# Mutations in an antibody Fv modelled against YoeB

This site on the putative bacterial mRNA interferase YoeB is chemically mixed. Its strands present polar backbone groups and side chains of both charges, while nearby helices present aliphatic and aromatic surface. A binder must cover the nonpolar parts and replace the hydrogen bonds that the polar parts would otherwise make with water. Every structure and binding outcome described here comes from computation, not measurement.

Target sequence: MYPIHLSKKAVKDIASLRKENPKYAAKLWDLILDIFKHPFTGIGEPEALKGDLRGWWSRRITQKHRLVYRIKNEVLEIASCYGHYGDK

Starting Fv, heavy and light variable domains: VH: EVHLVESGGALVKPGGSLKLSCAASGFTFSDYWMSWVRQTPDKRLEWVATISSEGDWIYYPDSVKGQFTISRDNAKNTLYLQMSSLKSEDTAMYYCSIRLALSKKYWGQGTSVTVSS VL: DVLMTQTPLSLPVSLGDQASISCKSSQSVEDFFPFGWVEWYLQKPGQSPKLLVYKVSKLASGVPDRFSGSGSGTDFTLKISRVEAEDLGTYYCFQRIFNTAAFGGGTKLEIK

Co-folded model of the target and the binder:
Amino acid sequence: MYPIHLSKKAVKDIASLRKENPKYAAKLWDLILDIFKHPFTGIGEPEALKGDLRGWWSRRITQKHRLVYRIKNEVLEIASCYGHYGDK
Amino acid sequence: EVHLVESGGALVKPGGSLKLSCAASGFTFSDYWMSWVRQTPDKRLEWVATISSEGDWIYYPDSVKGQFTISRDNAKNTLYLQMSSLKSEDTAMYYCSIRLALSKKYWGQGTSVTVSS
Amino acid sequence: DVLMTQTPLSLPVSLGDQASISCKSSQSVEDFFPFGWVEWYLQKPGQSPKLLVYKVSKLASGVPDRFSGSGSGTDFTLKISRVEAEDLGTYYCFQRIFNTAAFGGGTKLEIK
């Protein structure tokens, strides 16, 4: 169980997920609980990111929404959770 | 052994500027978020800034936004607070703090800032 | 920003008394789980604040079990079952919601 820190974008993204479909916010919660148990394996197809996002991981919320996170010494940092990290 | 040592507190005139430092040791400084908290003479505690481990996520309450700048130098294991346009209500003991775990939070001993004409 | 309203401001006691300190939040903690929590701090005279209770009711390391935290929604309580001399000082509640944080105004626990 880790302290959770959010980017400013991630706070906005949580509101967007809830507005679009409450099930997406519920899925985000399930992913976070799973991260606490095994940070780099488990549900949502965890994937280490590359390039400018090196050191970050993703898990699938939906086909179009990804949780982007990292873990440093038992701190969970959430960078974003709305849309896909490859979309501009 | 976690150690946080604040420095740079001084007596300054209203409108002046001051930069505080917090020297850290006993943990991997670059892995953790850090904060500044102040205690005013009436003993109230106020959170004044938080910075992410790499320095790219920064948060302030509305009361000090635009007035204070938090920064860090991970190579020197040092946290900073740049204060400008200082007012009498900024008079306080300034602490840096670190949360290493849910159950483990540490504060330094503080450095005193007095803003007086 | 969240506001924490703490009562009483001063709590005179005799050693061995039970003490109770209240905090009310302007925003419900349950609306922000797991991104919000309530904590309690003790600042003894001449010292910096120290964590006493986290996640509403969990005792920090080394805190004796005569301390207990409770509450939900907007209402939170810290209790000391039998006050000892080492418990004297100023108690603060604290709430973090996302990336913002606020302290209660403090309660000075002191001898009658």

Numbering is sequential along each chain. Binder residues are marked heavy or light. Each step is compared with the working design, the best so far, which is initially the starting Fv.

## Step 1: light V56I

Light V56I, in CDR-L2, is predicted to leave binding about the same. Neither valine nor the slightly larger isoleucine makes steady contact with the target, so the added carbon has no evident partner. Valine stays.

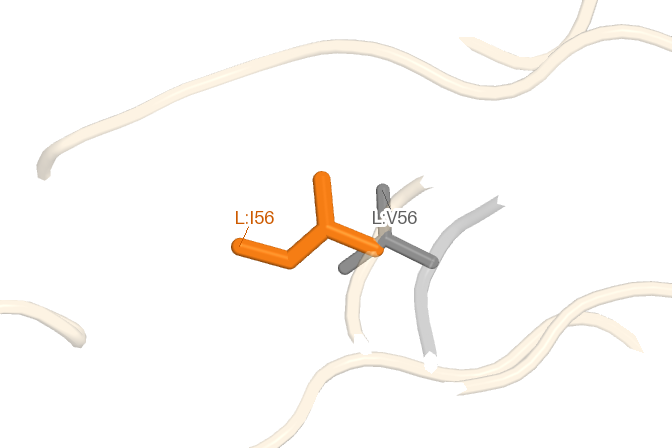
Light V56I, with the old side chain gray and the new one orange; target residues, blue in these close-ups, are too distant to be drawn. In every panel, a dashed line is a polar contact in that particular model; some don't hold up in repeat predictions, and the text doesn't count them.

## Step 2: light N99A

With light N99A in CDR-L3, the Fv is predicted to bind much worse. Asparagine hydrogen-bonds to the backbone of target L6 and packs against that residue, whereas alanine keeps no steady contact. Removing the amide probably leaves a polar group on the target strand unpaired. The mutation is discarded.

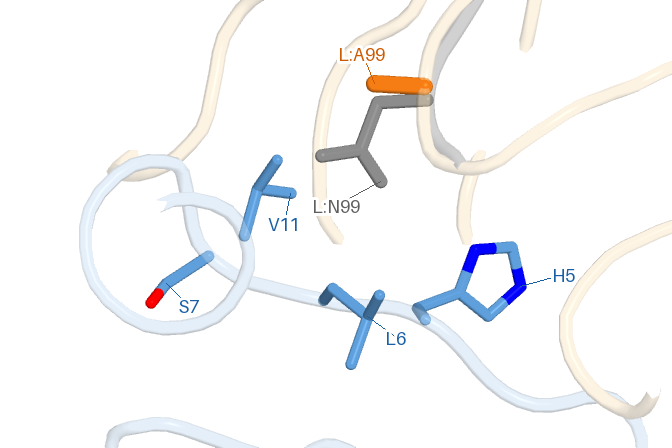
Light N99A beside target H5, L6, S7 and V11.

## Step 3: light R96S

Light R96S, also in CDR-L3, is predicted to weaken binding. Arginine hydrogen-bonds to the backbone of target I4, which serine appears too short to reach. Light W37 gains packing on target P3, while heavy L102 loses it on target M1. Arginine is retained.

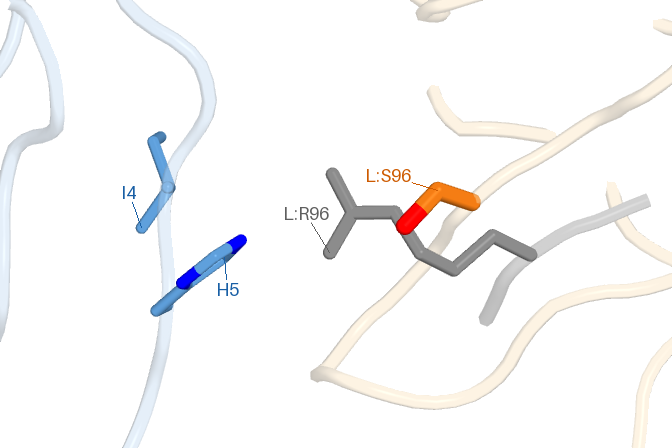
Light R96S beside target I4 and H5.

## Step 4: light P34W

Predicted binding is essentially unchanged by light P34W in CDR-L1. Proline packs on target I4 and W29, and tryptophan on W29 alone. Heavy L102 gains a backbone hydrogen bond to target E74, and light W37 meets target P3. Meanwhile, heavy D31 releases target N73, and heavy I58 loses its backbone hydrogen bond to target K8. These changes may offset one another, and proline stays.

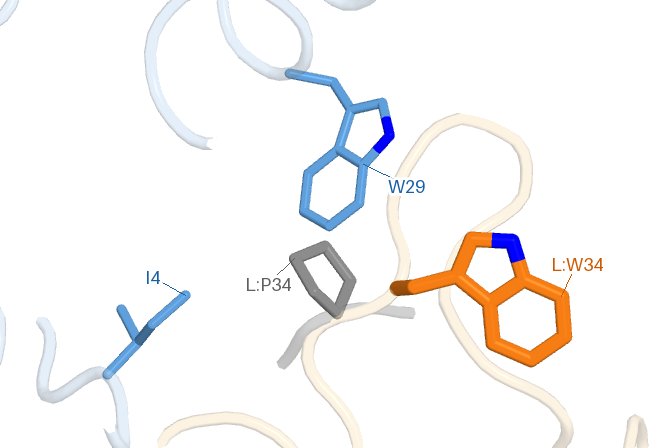
Light P34W beside target I4 and W29.

## Step 5: heavy T28L

The heavy T28L variant, mutated in CDR-H1, is expected to bind about as well as the working design. Neither residue steadily touches the target. The bond between heavy I58 and target K8 again disappears, suggesting that it contributes little. The mutation is not adopted.

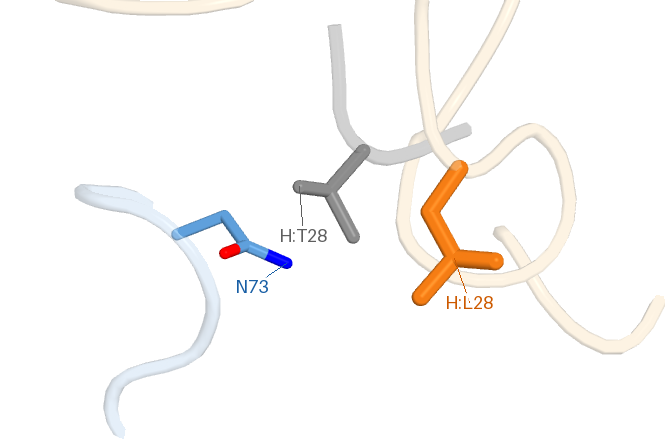
Heavy T28L near target N73.

## Step 6: heavy A101R

Heavy A101R, in CDR-H3, is predicted to strengthen binding. Alanine only grazes target P3, and arginine only grazes target E74. The neighboring heavy L102 now packs on E74 and forms a backbone hydrogen bond to it, and light F32 meets target R18. Heavy D31 loses its contacts with target N73, and heavy I58 its bond to target K8.

A positive charge near the glutamate may help, although no salt bridge is modelled. The new backbone bond is unlikely to be the whole explanation, since it also appears in step 4 without a gain. Heavy A101R joins the working design.

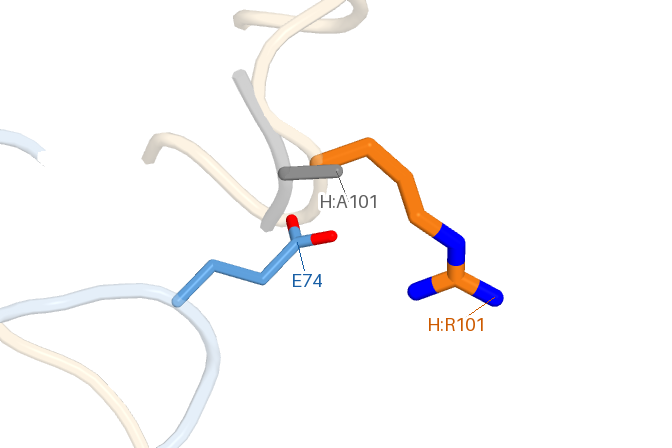
Heavy A101R near target E74, with the old binder laid onto the new pose.

## Step 7: light R96W

Light R96W is expected to make a much weaker binder. In the working design, this arginine now hydrogen-bonds to target H5, while tryptophan merely brushes target I4. The contacts of heavy L102 with target E74 and light F32 with target R18 vanish, though some packing from the starting design returns. A bulky, rigid ring seems ill suited to replacing a flexible hydrogen-bond donor here. Arginine remains.

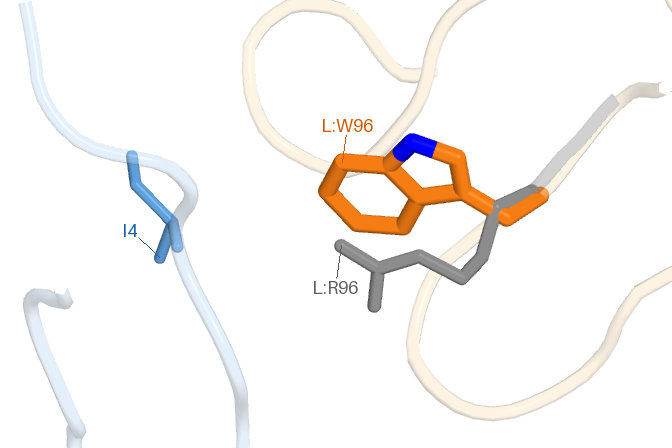
Light R96W near target I4, with the old binder laid onto the new pose.

## Step 8: light D31W

Light D31W, in CDR-L1, is predicted to diminish binding. Aspartate lies in marginal contact with target R18, and tryptophan finds no steady partner. Lost charge attraction or an altered loop shape could be responsible, but the contacts do not settle this. The mutation is dropped.

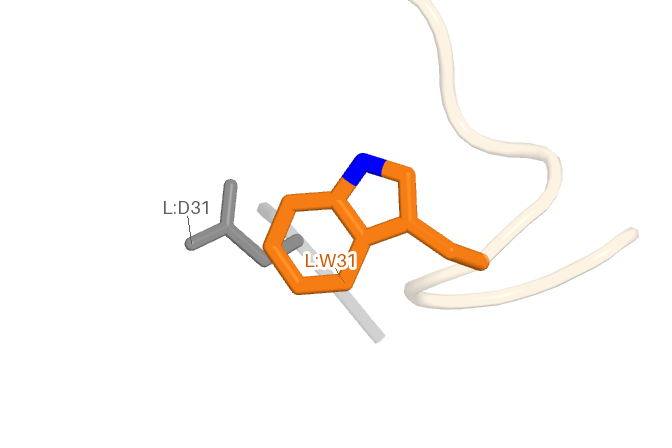
Light D31W, with the old binder laid onto the new pose and no target residue close enough to draw.

## Step 9: heavy S53T

Heavy S53T, in CDR-H2, makes little difference to predicted binding. Serine hydrogen-bonds to target K72, whereas threonine only skims target R70 and K72. Light F35 gains packing on target F36. Either the serine bond is worth little or the new packing compensates. Serine is kept.

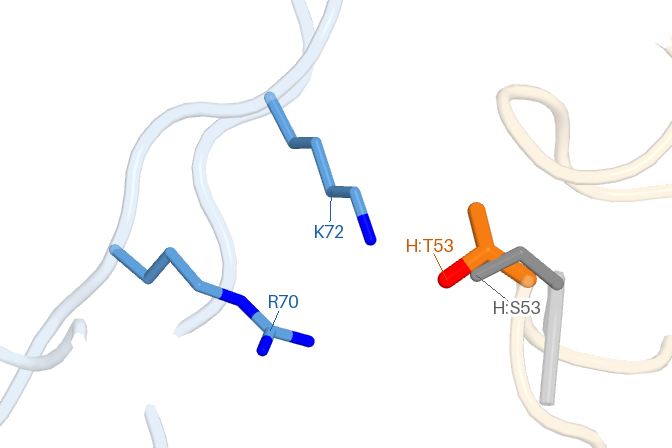
Heavy S53T beside target R70 and K72.

## Step 10: heavy W57F

The Fv carrying heavy W57F, in CDR-H2, is predicted to bind far more weakly. Tryptophan packs against target H5, L6, S7, W56, E77, I78 and A79, bridging separate stretches of the chain. The variant cannot be placed on the target with confidence, so its contacts are unknown. Phenylalanine's smaller ring probably cannot cover the same surface, and tryptophan stays.

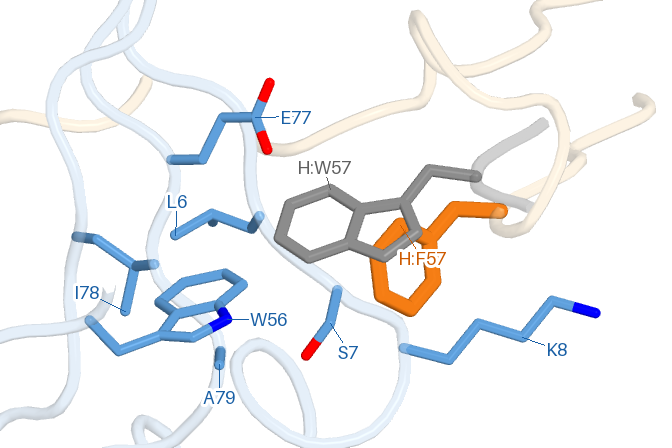
Heavy W57F with target L6, S7, K8, W56, E77, I78 and A79.

## Step 11: light R96N

Light R96N is predicted to bind worse than the working design. The hydrogen bond to target H5 disappears, and asparagine makes no steady contact. Packing is also lost between heavy L102 and target E74, light W37 and target Y2, and light N99 and target L6. As with serine, polarity without length appears insufficient. The mutation is set aside.

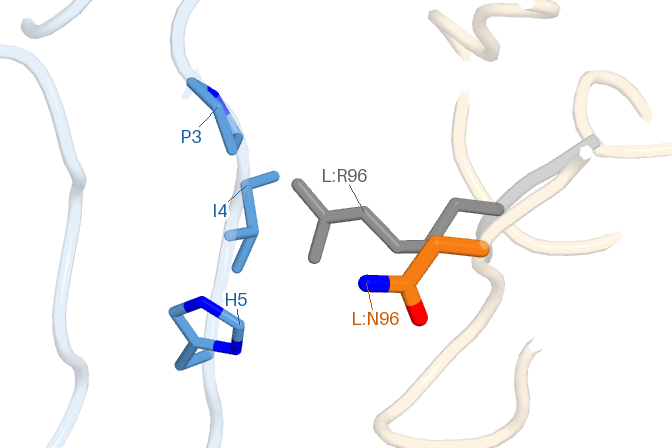
Light R96N beside target P3, I4 and H5.

## Step 12: light E30S

No appreciable change in binding is predicted for light E30S in CDR-L1. Glutamate makes only glancing contact with target R18, and serine has no steady contact. This peripheral charge seems dispensable, but removing it brings no benefit, so glutamate remains.

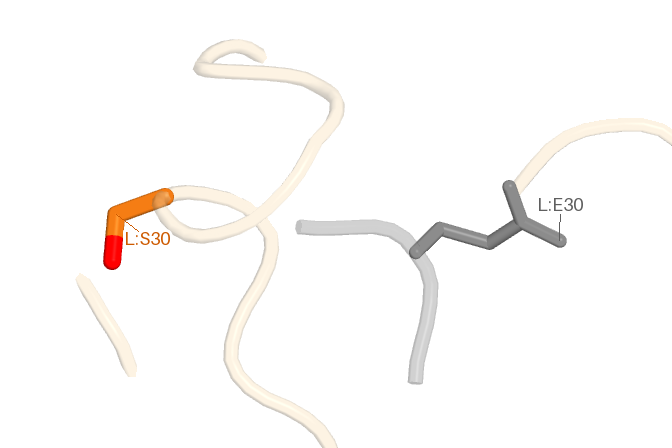
Light E30S, with the old binder laid onto the new pose and no target residue close enough to draw.

## Step 13: heavy Y59K

Heavy Y59K, in CDR-H2, is predicted to weaken binding greatly. Tyrosine hydrogen-bonds to the backbone of target L6, and the lysine variant yields no reliable model of the complex. Lysine can donate hydrogen bonds too, but it probably lacks the rigidity with which the ring positions its hydroxyl. Its charge may also be unfavorable near target K8. Tyrosine is retained.

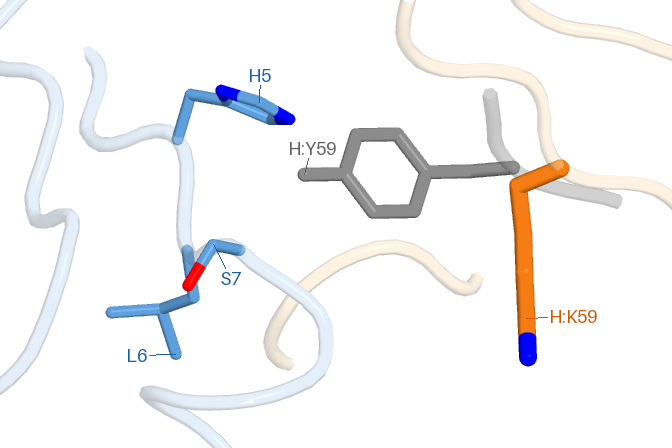
Heavy Y59K with target H5, L6 and S7.

## Step 14: heavy W33I

With heavy W33I in CDR-H1, the design is expected to be a far weaker binder. Tryptophan packs on target H5 and E77 and hydrogen-bonds to E77. The variant's placement is too uncertain to assign contacts. Isoleucine has neither the flat face nor the indole NH, and either loss could explain the result. The mutation is not kept.

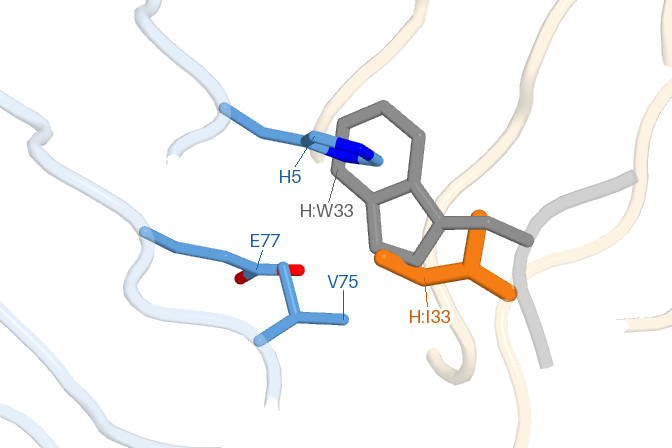
Heavy W33I with target H5, V75 and E77.

## Step 15: light R96E

Light R96E is predicted to bind more weakly. Glutamate loses the hydrogen bond to target H5 and makes no steady contact. Heavy L102 releases target E74 and light F32 releases target R18, while heavy D31 regains packing on target N73. Neutral replacements also fare poorly, so the loss of arginine's reach and donor groups is a likelier common cause than repulsion. Arginine stays.

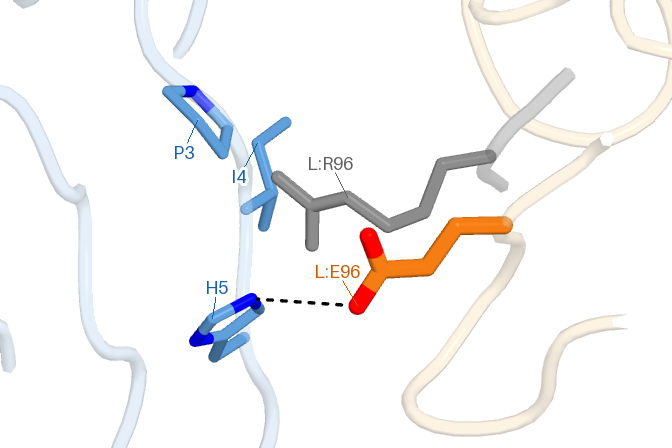
Light R96E beside target P3, I4 and H5.

## Step 16: light G36A

Light G36A, in CDR-L1, is predicted to boost binding. Glycine has no steady contact, and alanine only just reaches target M1. The adjacent light F35 gains packing on target F36 and heavy L102 on target Y2, while light F32 leaves target R18. Alanine allows fewer backbone conformations than glycine, so it may steady the loop and position its aromatic neighbors. The mutation enters the working design.

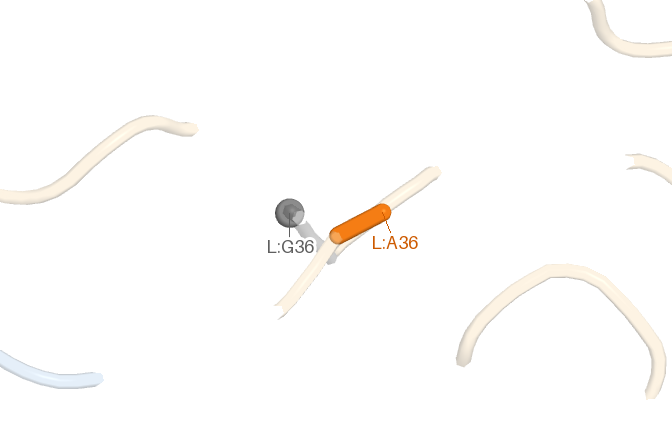
Light G36A, with no target residue close enough to draw.

## The resulting design

The best design carries heavy A101R and light G36A. It is predicted to bind much more tightly than the starting Fv, and its interface is modelled with confidence.

Final sequences: VH: EVHLVESGGALVKPGGSLKLSCAASGFTFSDYWMSWVRQTPDKRLEWVATISSEGDWIYYPDSVKGQFTISRDNAKNTLYLQMSSLKSEDTAMYYCSIRLRLSKKYWGQGTSVTVSS VL: DVLMTQTPLSLPVSLGDQASISCKSSQSVEDFFPFAWVEWYLQKPGQSPKLLVYKVSKLASGVPDRFSGSGSGTDFTLKISRVEAEDLGTYYCFQRIFNTAAFGGGTKLEIK

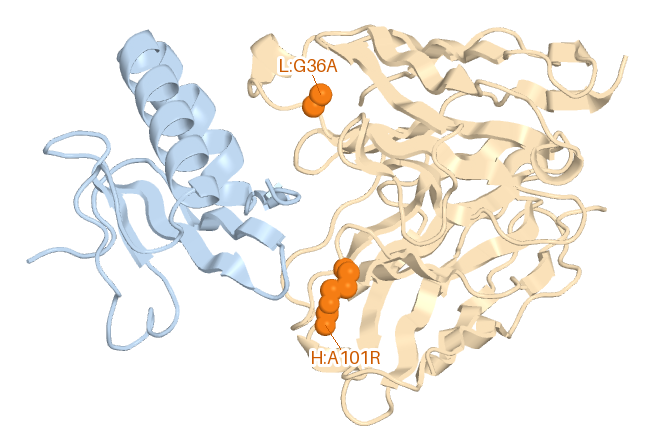
The final complex, with the target pale blue, the binder pale orange and the side chains that differ from the start as orange spheres.

## What the predictions favor against YoeB

The predictions favor large aromatics and well-placed polar groups along the target's strands. Heavy W57 supplies a broad ring across target H5 to S7, W56 and E77 to A79, and heavy W33 combines packing with a hydrogen bond to target E77. The hydroxyl of heavy Y59 and the amide of light N99 both engage the backbone of target L6. Light 96 favors arginine over every replacement tried, although in the final model it packs on target H5 without a hydrogen bond.

Around this core, light F33, F35, W37 and F98 cover the target's N-terminal segment and the helix bearing W29, I32, L33 and F36. Heavy L102 packs on target Y2, P3 and E74, and heavy E54 forms a salt bridge with target K72. These contacts are modelled but not tested by mutation.

At the margins, the predictions favor arginine at heavy 101, alanine at light 36 and aspartate over tryptophan at light 31, though none makes much direct contact. The substitutions tried at heavy 28 and 53 and light 30, 34 and 56 change little. The changes to avoid are shrinking either heavy tryptophan, replacing the partners of the target L6 backbone, and substituting light R96, especially with a bulky ring.